The target is a conserved domain protein from Clostridium, of which the sequence shown may be a single domain. The binder is a nanobody (VHH), numbered sequentially along its chain.

Target: MKSVIKILNMNSQKDSKKIQNILIHSTGVIASQTSLIKKEVTVVYDDLSIKIEKIIELIEDLGYLVI

Starting nanobody: QVQLVESGGGLVQAGDSLRLSCAASGRTFSKYGMGWFRQALGKEREFVAVISKDGGVTYYTDSVKGRFTISRDNAKNTVYLQMNSLKPEDTAVYYCARLNPLLEGEGLSPEKFDYWGQGTQVTVSS

Co-folded model of the target and the binder:
């Protein structure tokens, strides 16, 4: 599965690193890439191991607004 | 089964303040971002403000920045819109809505929100 997640307050490389770090430590997440220009993270994941709802929750719990 | 009920609207004069409240039912309020929209007569519903589930992130449409403040109290299942320095162009029905990032839609468009209140009228006379 591949999903693009819009994150309104991802404004710096520090934000990008925090988000990628939580995702890389999540079972079922295969890869992630951020775009600060688009305010997006693209996530490739195994949807038998982790659901998109959980991925969004992990990002929100770091203090980000996902839209 | 989420119900959203706005209150606090009324008729005021330019320069006045109002505080809108939105009471949410159910046990999942604190899991979702919340927003305010408004609809003036003859116009489309437009975005006003959004707040993250923990209240730590807010975002506003340009025309209300510096005048309006969105806040929430998760213990009371309530979202607020403090409206200061009201102008006649702020006249509208104000709706609270629950953000659902899984819905299809661009940006902070109405399609990104899955539950809506009935609205409360705000009328600002000159």

The site spans helical target residues I52, E53, I56, E57, E60 and D61, and loop residues L8, N9, G63, L65, V66 and I67. All structures and binding outcomes described here come from computation, not from measurement.

At the start, the binder's CDR2 meets target L65 through V50, S52 and V57. Binder V57 also touches N9, Y59 rests on L8, and K53 forms salt bridges with E60 and D61. In CDR3, P101 lies against target V66 and I67, L102 against I52, E53 and I56, and L108 against I67.

## Candidate 1: G33S/D54L/Y59S/G107Y

Binder G33 (CDR1) and D54 (CDR2) make no lasting contact, Y59 rests on target L8, and G107 (CDR3) grazes I67. Against the starting design, the predicted advantage goes to G33S/D54L/Y59S/G107Y, which is carried forward.

Y107 now lies against target K6 and I67, while S59 only brushes L8. S33 lightly touches E60 and L65, and L54 skims E60, D61 and G63. Removing an aspartate near target carboxylates may relieve repulsion, but this candidate cannot apportion the gain.

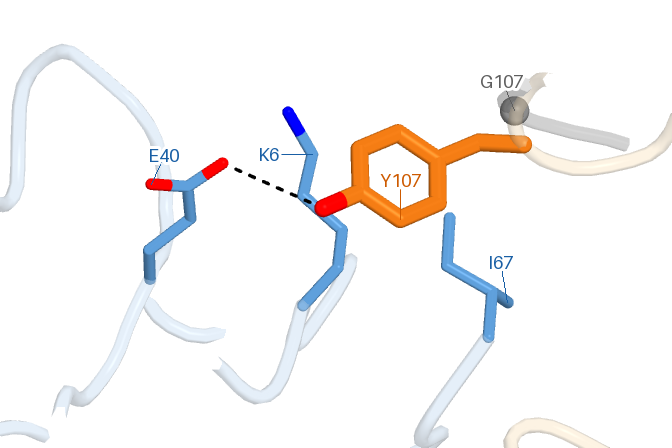
G107Y beside target K6, E40 and I67, with the old side chain gray, the new one orange and target residues blue. Here and below, any dashes link polar atoms that lie close in one sampled model; some don't hold up in repeat predictions, and the text doesn't count them.

## Candidate 2: S52T/L54S

In CDR2, binder S52 sits against target L65, and L54 skims E60, D61 and G63. It would seem that S52T/L54S leaves predicted affinity far lower, and the pair is dropped.

The complex cannot be modelled with confidence, so the new contacts are unknown. Threonine's branch next to the backbone may fit poorly beside L65, or the loss of leucine may matter.

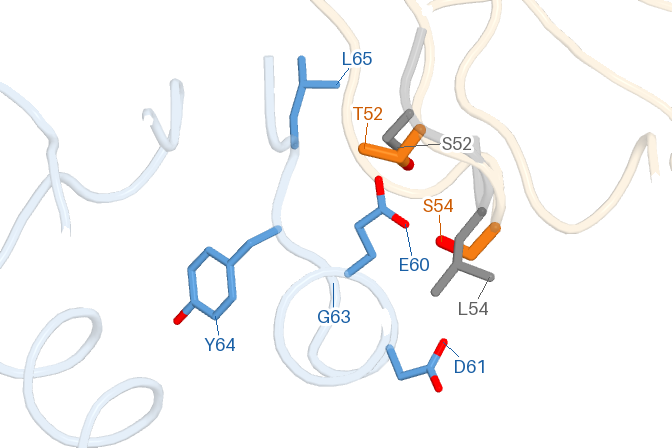
S52T/L54S beside target E60, D61, G63, Y64 and L65.

## Candidate 3: I51L/L99H/P101Q/L108V

Binder I51 grazes target L65, while in CDR3, L99 and L108 lie against I67, and P101 against V66 and I67. Following I51L/L99H/P101Q/L108V, the binder is expected to bind much less tightly, so none is kept.

No reliable arrangement emerges. Histidine and glutamine bring polar groups to a nonpolar patch and valine shortens the reach toward I67, any of which could be responsible.

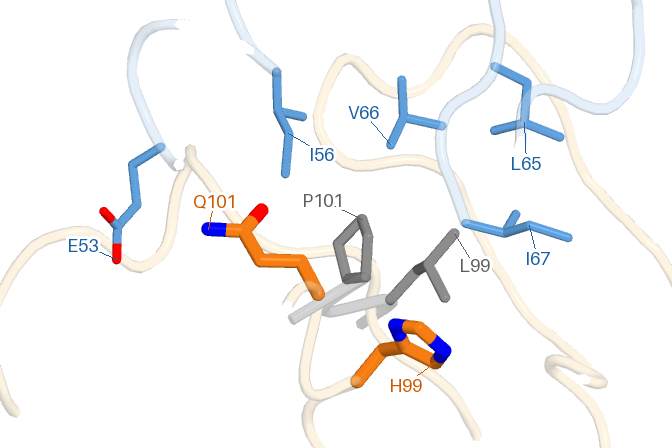
P101Q and L99H beside target E53, I56, L65, V66 and I67.

## Candidate 4: E104P/Y107G

Within CDR3, binder E104 has no lasting contact and Y107 lies against target K6 and I67. Compared with the best design so far, E104P/Y107G has the advantage in predicted binding, and both mutations are kept.

P104 also stays clear of the target and the restored G107 only grazes I67, but binder P101 gains contact with target I56. The pair may settle the loop into a better shape, since proline restricts the backbone and glycine permits tight turns. The tyrosine's contacts are evidently dispensable here.

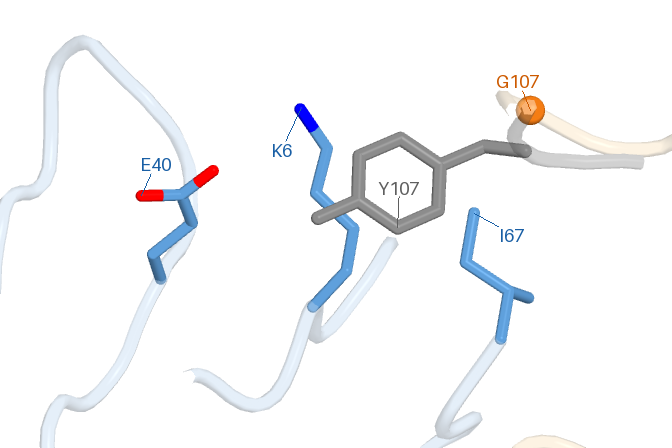
Y107G beside target K6, E40 and I67.

## Candidate 5: V57A/S59D/L99E/K112E

Binder V57 touches target N9 and L65, S59 brushes L8, L99 rests on I67, and K112 (CDR3) grazes I67. It would seem that V57A/S59D/L99E/K112E lowers modelled affinity sharply, and the set is discarded.

The binder's placement is too uncertain to assign contacts. Alanine offers L65 less surface, and the other mutations put carboxylates near hydrophobic target residues, where shedding water would probably be costly.

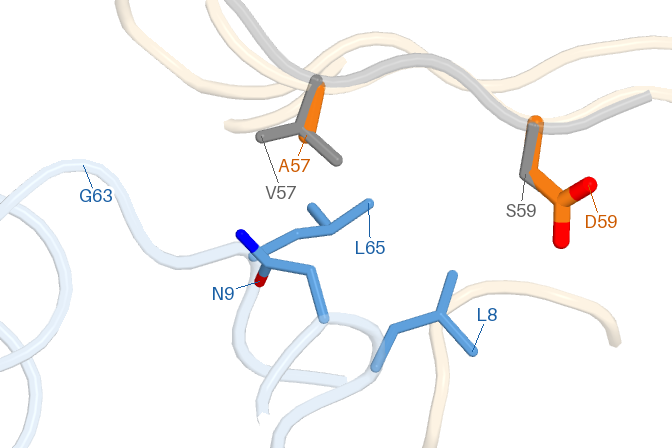
V57A and S59D, laid onto the earlier design's pose, beside target L8, N9, G63 and L65.

## Candidate 6: K53R/L103S

Binder K53 lies against target E60 and D61 and forms salt bridges with them, whereas L103 (CDR3) has no lasting contact. Following K53R/L103S, the binder is predicted to hold the target less tightly, and the pair is set aside.

R53 retains the salt bridges but no longer lies snugly against D61, and S103 remains out of contact. Arginine's broad tip may fit less well than lysine's, although L103S could instead disturb the loop.

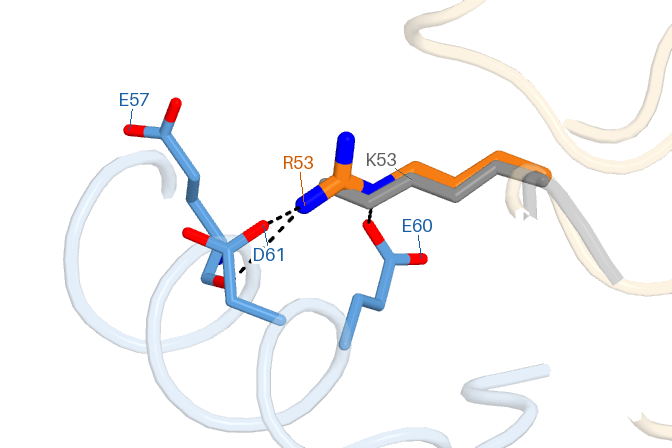
K53R beside target E57, E60 and D61.

## Candidate 7: S52D

Binder S52 rests against target L65. Between S52D and the best design so far, computed binding favors the variant, which is carried forward.

D52 rests against L65 just as serine did, so the contacts do not explain the gain. A short polar side chain of this shape may help organize CDR2.

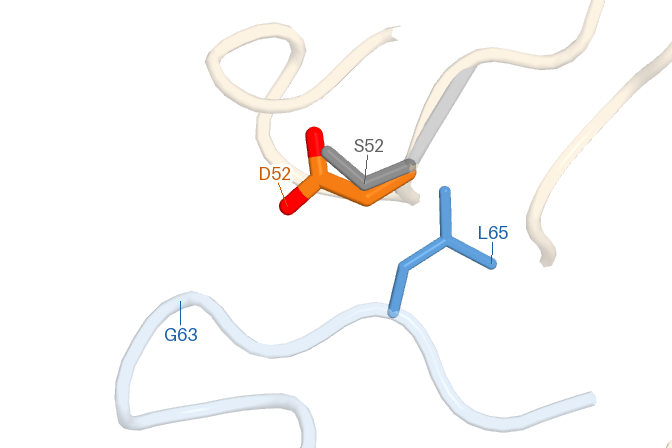
S52D beside target G63 and L65.

## Candidate 8: L54D

Binder L54 skims target E60, D61 and G63. It would seem that L54D, a return to the starting residue, leaves predicted affinity lower, so leucine stays.

D54 makes no lasting contact, and neighboring K53 loses its salt bridge with target E60. The aspartate may be repelled by the acidic helix or compete for the lysine. This single mutation suggests that D54L contributes to the gain in candidate 1.

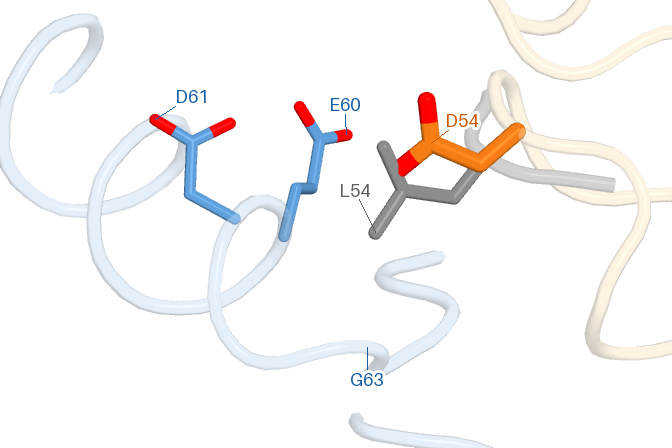
L54D beside target E60, D61 and G63.

## Candidate 9: K53I/L54P/L99P/L108K

Binder K53 pairs with target E60 and D61, L54 lightly touches those residues and G63, and L99 and L108 flank I67. Following K53I/L54P/L99P/L108K, the binder is expected to bind far more weakly, and all four are rejected.

The prediction yields no dependable complex. Isoleucine cannot form salt bridges, the prolines may distort their loops, and lysine brings charge toward I67, but these effects cannot be separated.

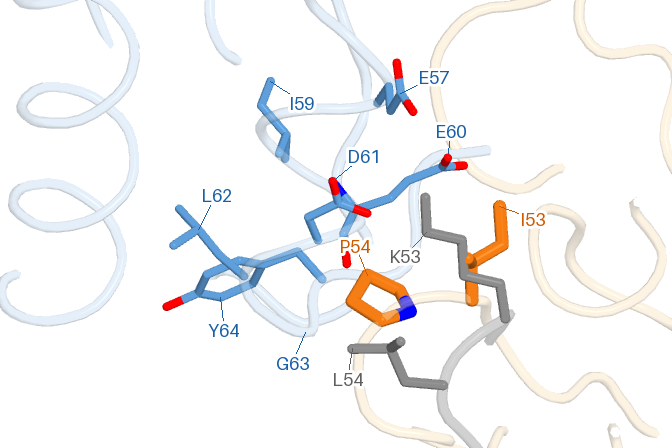
K53I and L54P, laid onto the earlier design's pose, beside target E57, I59, E60, D61, L62, G63 and Y64.

## Candidate 10: D52S/K53R

Binder D52 sits against target L65, and K53 bridges to E60 and D61. Set against D52S/K53R, the best design so far holds a large predicted advantage and is retained.

S52 still touches L65. R53 keeps the salt bridges and adds a hydrogen bond to the backbone of target E57, but fits less closely against D61, while binder P101 loses target I56. Undoing S52D probably accounts for some of the loss, and arginine may add to it despite the new bond.

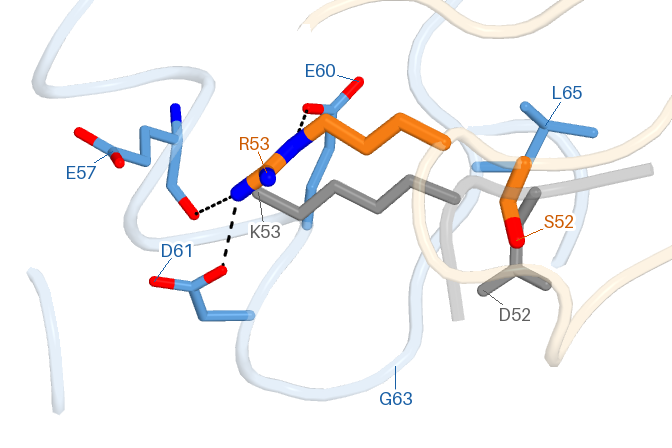
D52S/K53R beside target E57, E60, D61, G63 and L65.

## Candidate 11: D52N

Binder D52 contacts target L65. It would seem that D52N leaves computed affinity about where it was, and aspartate is kept.

N52 preserves that contact and adds a hydrogen bond to the backbone of target G63, without evident benefit. Because the two residues are nearly the same shape, size and polarity probably matter more here than negative charge.

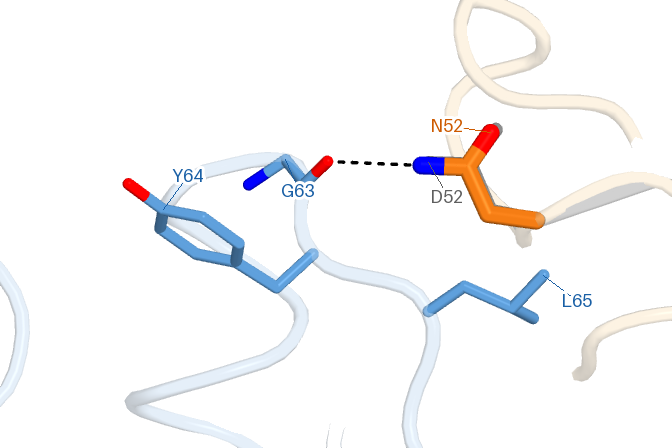
D52N beside target G63, Y64 and L65.

## Candidate 12: L102I

Binder L102, in CDR3, lies along target I52, E53 and I56. Following L102I, the binder is predicted to bind about as tightly as the best design so far, which stays unchanged.

I102 retains close contact only with E53. The contacts do not explain the tie, though it suggests that this position tolerates some change in hydrophobic shape.

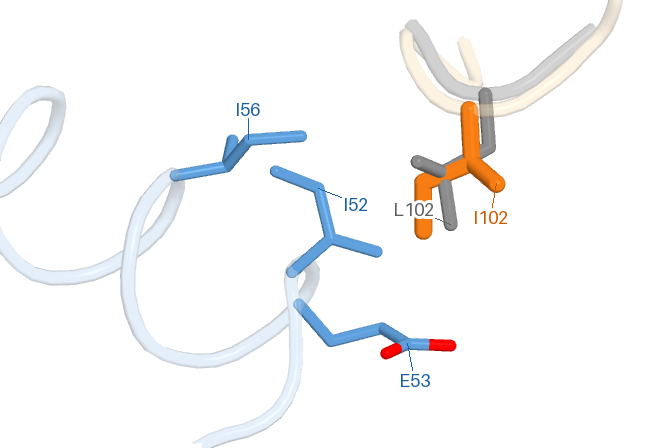
L102I beside target I52, E53 and I56.

## Candidate 13: L54H/G107V/L108W/K112I

Binder L54 skims target E60, D61 and G63, while L108 rests on I67, which G107 and K112 graze. For L54H/G107V/L108W/K112I versus the best design so far, predicted binding strongly favors the latter, and nothing is carried forward.

No trustworthy binding geometry is found. Valine and tryptophan may crowd CDR3 around I67, although replacing L54 or K112 could be just as damaging.

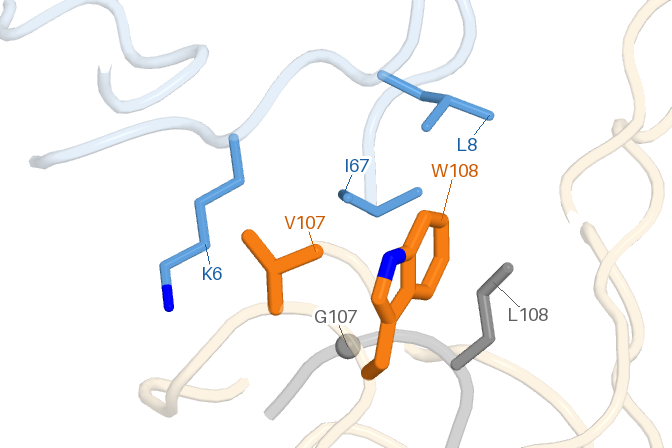
L108W and G107V beside target K6, L8 and I67.

## Candidate 14: S33L/K53H

Binder S33 now grazes only target L65, and K53 forms salt bridges with E60 and D61. It would seem that S33L/K53H leaves modelled affinity much lower, so neither is adopted.

L33 presses against L65, but binder V50 and D52 lose that residue and V57 loses target N9. H53 touches E60 and hydrogen-bonds to D61, without salt bridges. Leucine may displace CDR2, and the shorter, mostly neutral histidine is probably a poor substitute for lysine.

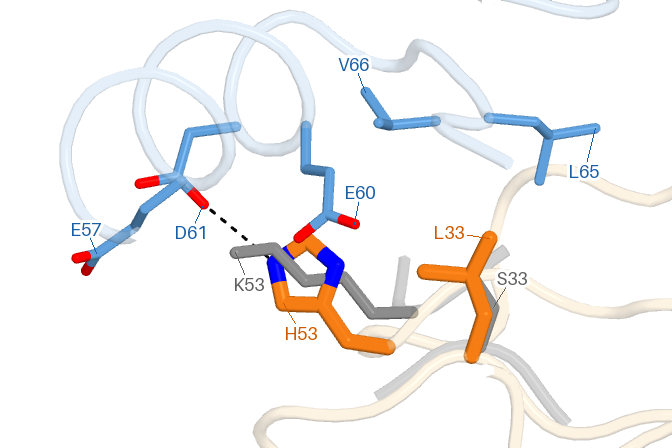
S33L/K53H beside target E57, E60, D61, L65 and V66.

## Candidate 15: K112T

Binder K112 makes only glancing contact with target I67. Following K112T, the binder is expected to bind far less tightly, and lysine is retained.

T112 has no lasting contact, but so small a change does not explain so large a loss. Lysine may support the conformation of CDR3 or attract the nearby free carboxylate at the end of the modelled target chain. Its replacement may also contribute in candidates 5 and 13.

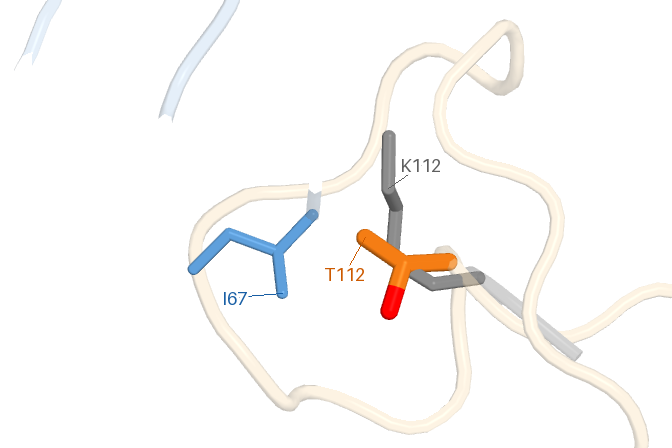
K112T beside target I67.

## Candidate 16: L99W

Binder L99 rests against target I67. Between L99W and the best design so far, the predicted advantage lies heavily with the existing design, so leucine remains.

W99 contacts target V66 and I67 and hydrogen-bonds to the V66 backbone, yet binder V50 loses L65 and P101 loses I67. The large ring appears to push its neighbors off the target. With the histidine, glutamate and proline variants, this suggests a need for leucine's particular size and hydrophobicity.

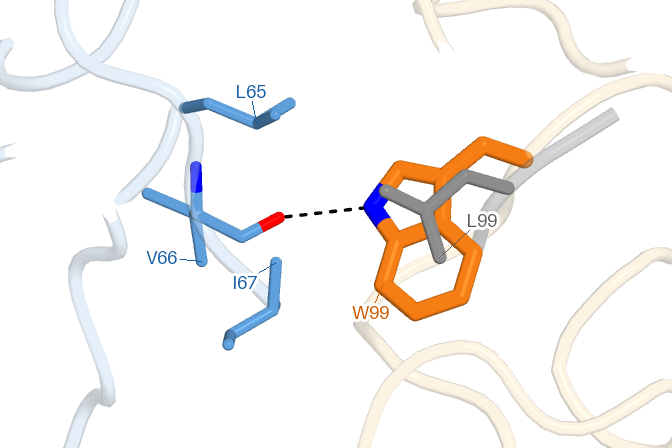
L99W beside target L65, V66 and I67.

## Candidate 17: D52M

Binder D52 lies against target L65. It would seem that D52M leaves predicted affinity far lower, and it is not adopted.

M52 touches target G63 as well as L65, and binder L54 settles against D61, but V50 loses L65. The longer, nonpolar side chain probably disturbs the fit of CDR2, in a space that suits compact aspartate and asparagine.

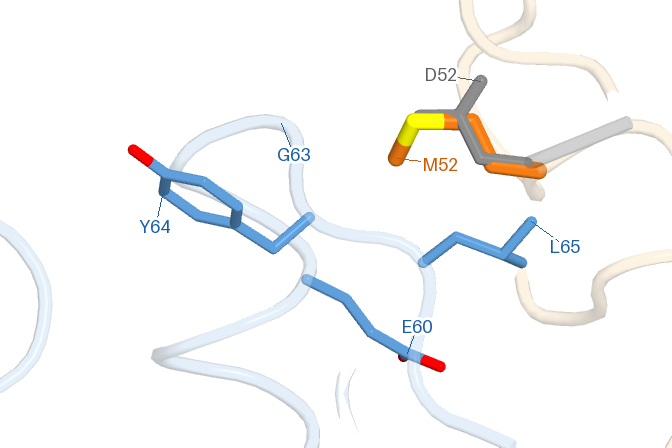
D52M beside target E60, G63, Y64 and L65.

## The final design

The best design overall is candidate 7, which differs from the start by G33S/S52D/D54L/Y59S/E104P. It has a confidently modelled interface and is predicted to bind far better than the starting nanobody.

Final nanobody: QVQLVESGGGLVQAGDSLRLSCAASGRTFSKYSMGWFRQALGKEREFVAVIDKLGGVTSYTDSVKGRFTISRDNAKNTVYLQMNSLKPEDTAVYYCARLNPLLPGEGLSPEKFDYWGQGTQVTVSS

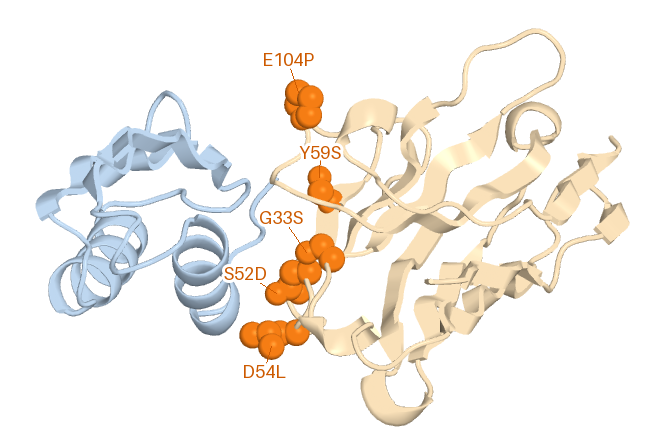
The final complex, with the target pale blue, the binder pale orange and side chains that differ from the start as orange spheres.

The predictions favor a close hydrophobic fit around target L65, V66 and I67. Binder V50 and V57 cover L65, L99 and L108 flank I67, and P101 spans I56, V66 and I67. Binder position 102 accepts leucine or isoleucine against the helix, and position 52 prefers a short polar residue, aspartate or asparagine.

At target E60 and D61, the favored partner is lysine at binder position 53, although its replacements are tested only alongside other mutations. Leucine is preferred to aspartate next to it at 54. K112 is worth preserving despite its slight contact, and P104 with G107 is favored as a pair.

The predictions argue against an acidic residue at 54, bulky side chains at 52 or 99 and, less certainly, polar or charged replacements around target I67. An added hydrogen bond or contact is no assurance of better predicted binding, particularly when binder V50 loses its hold on target L65.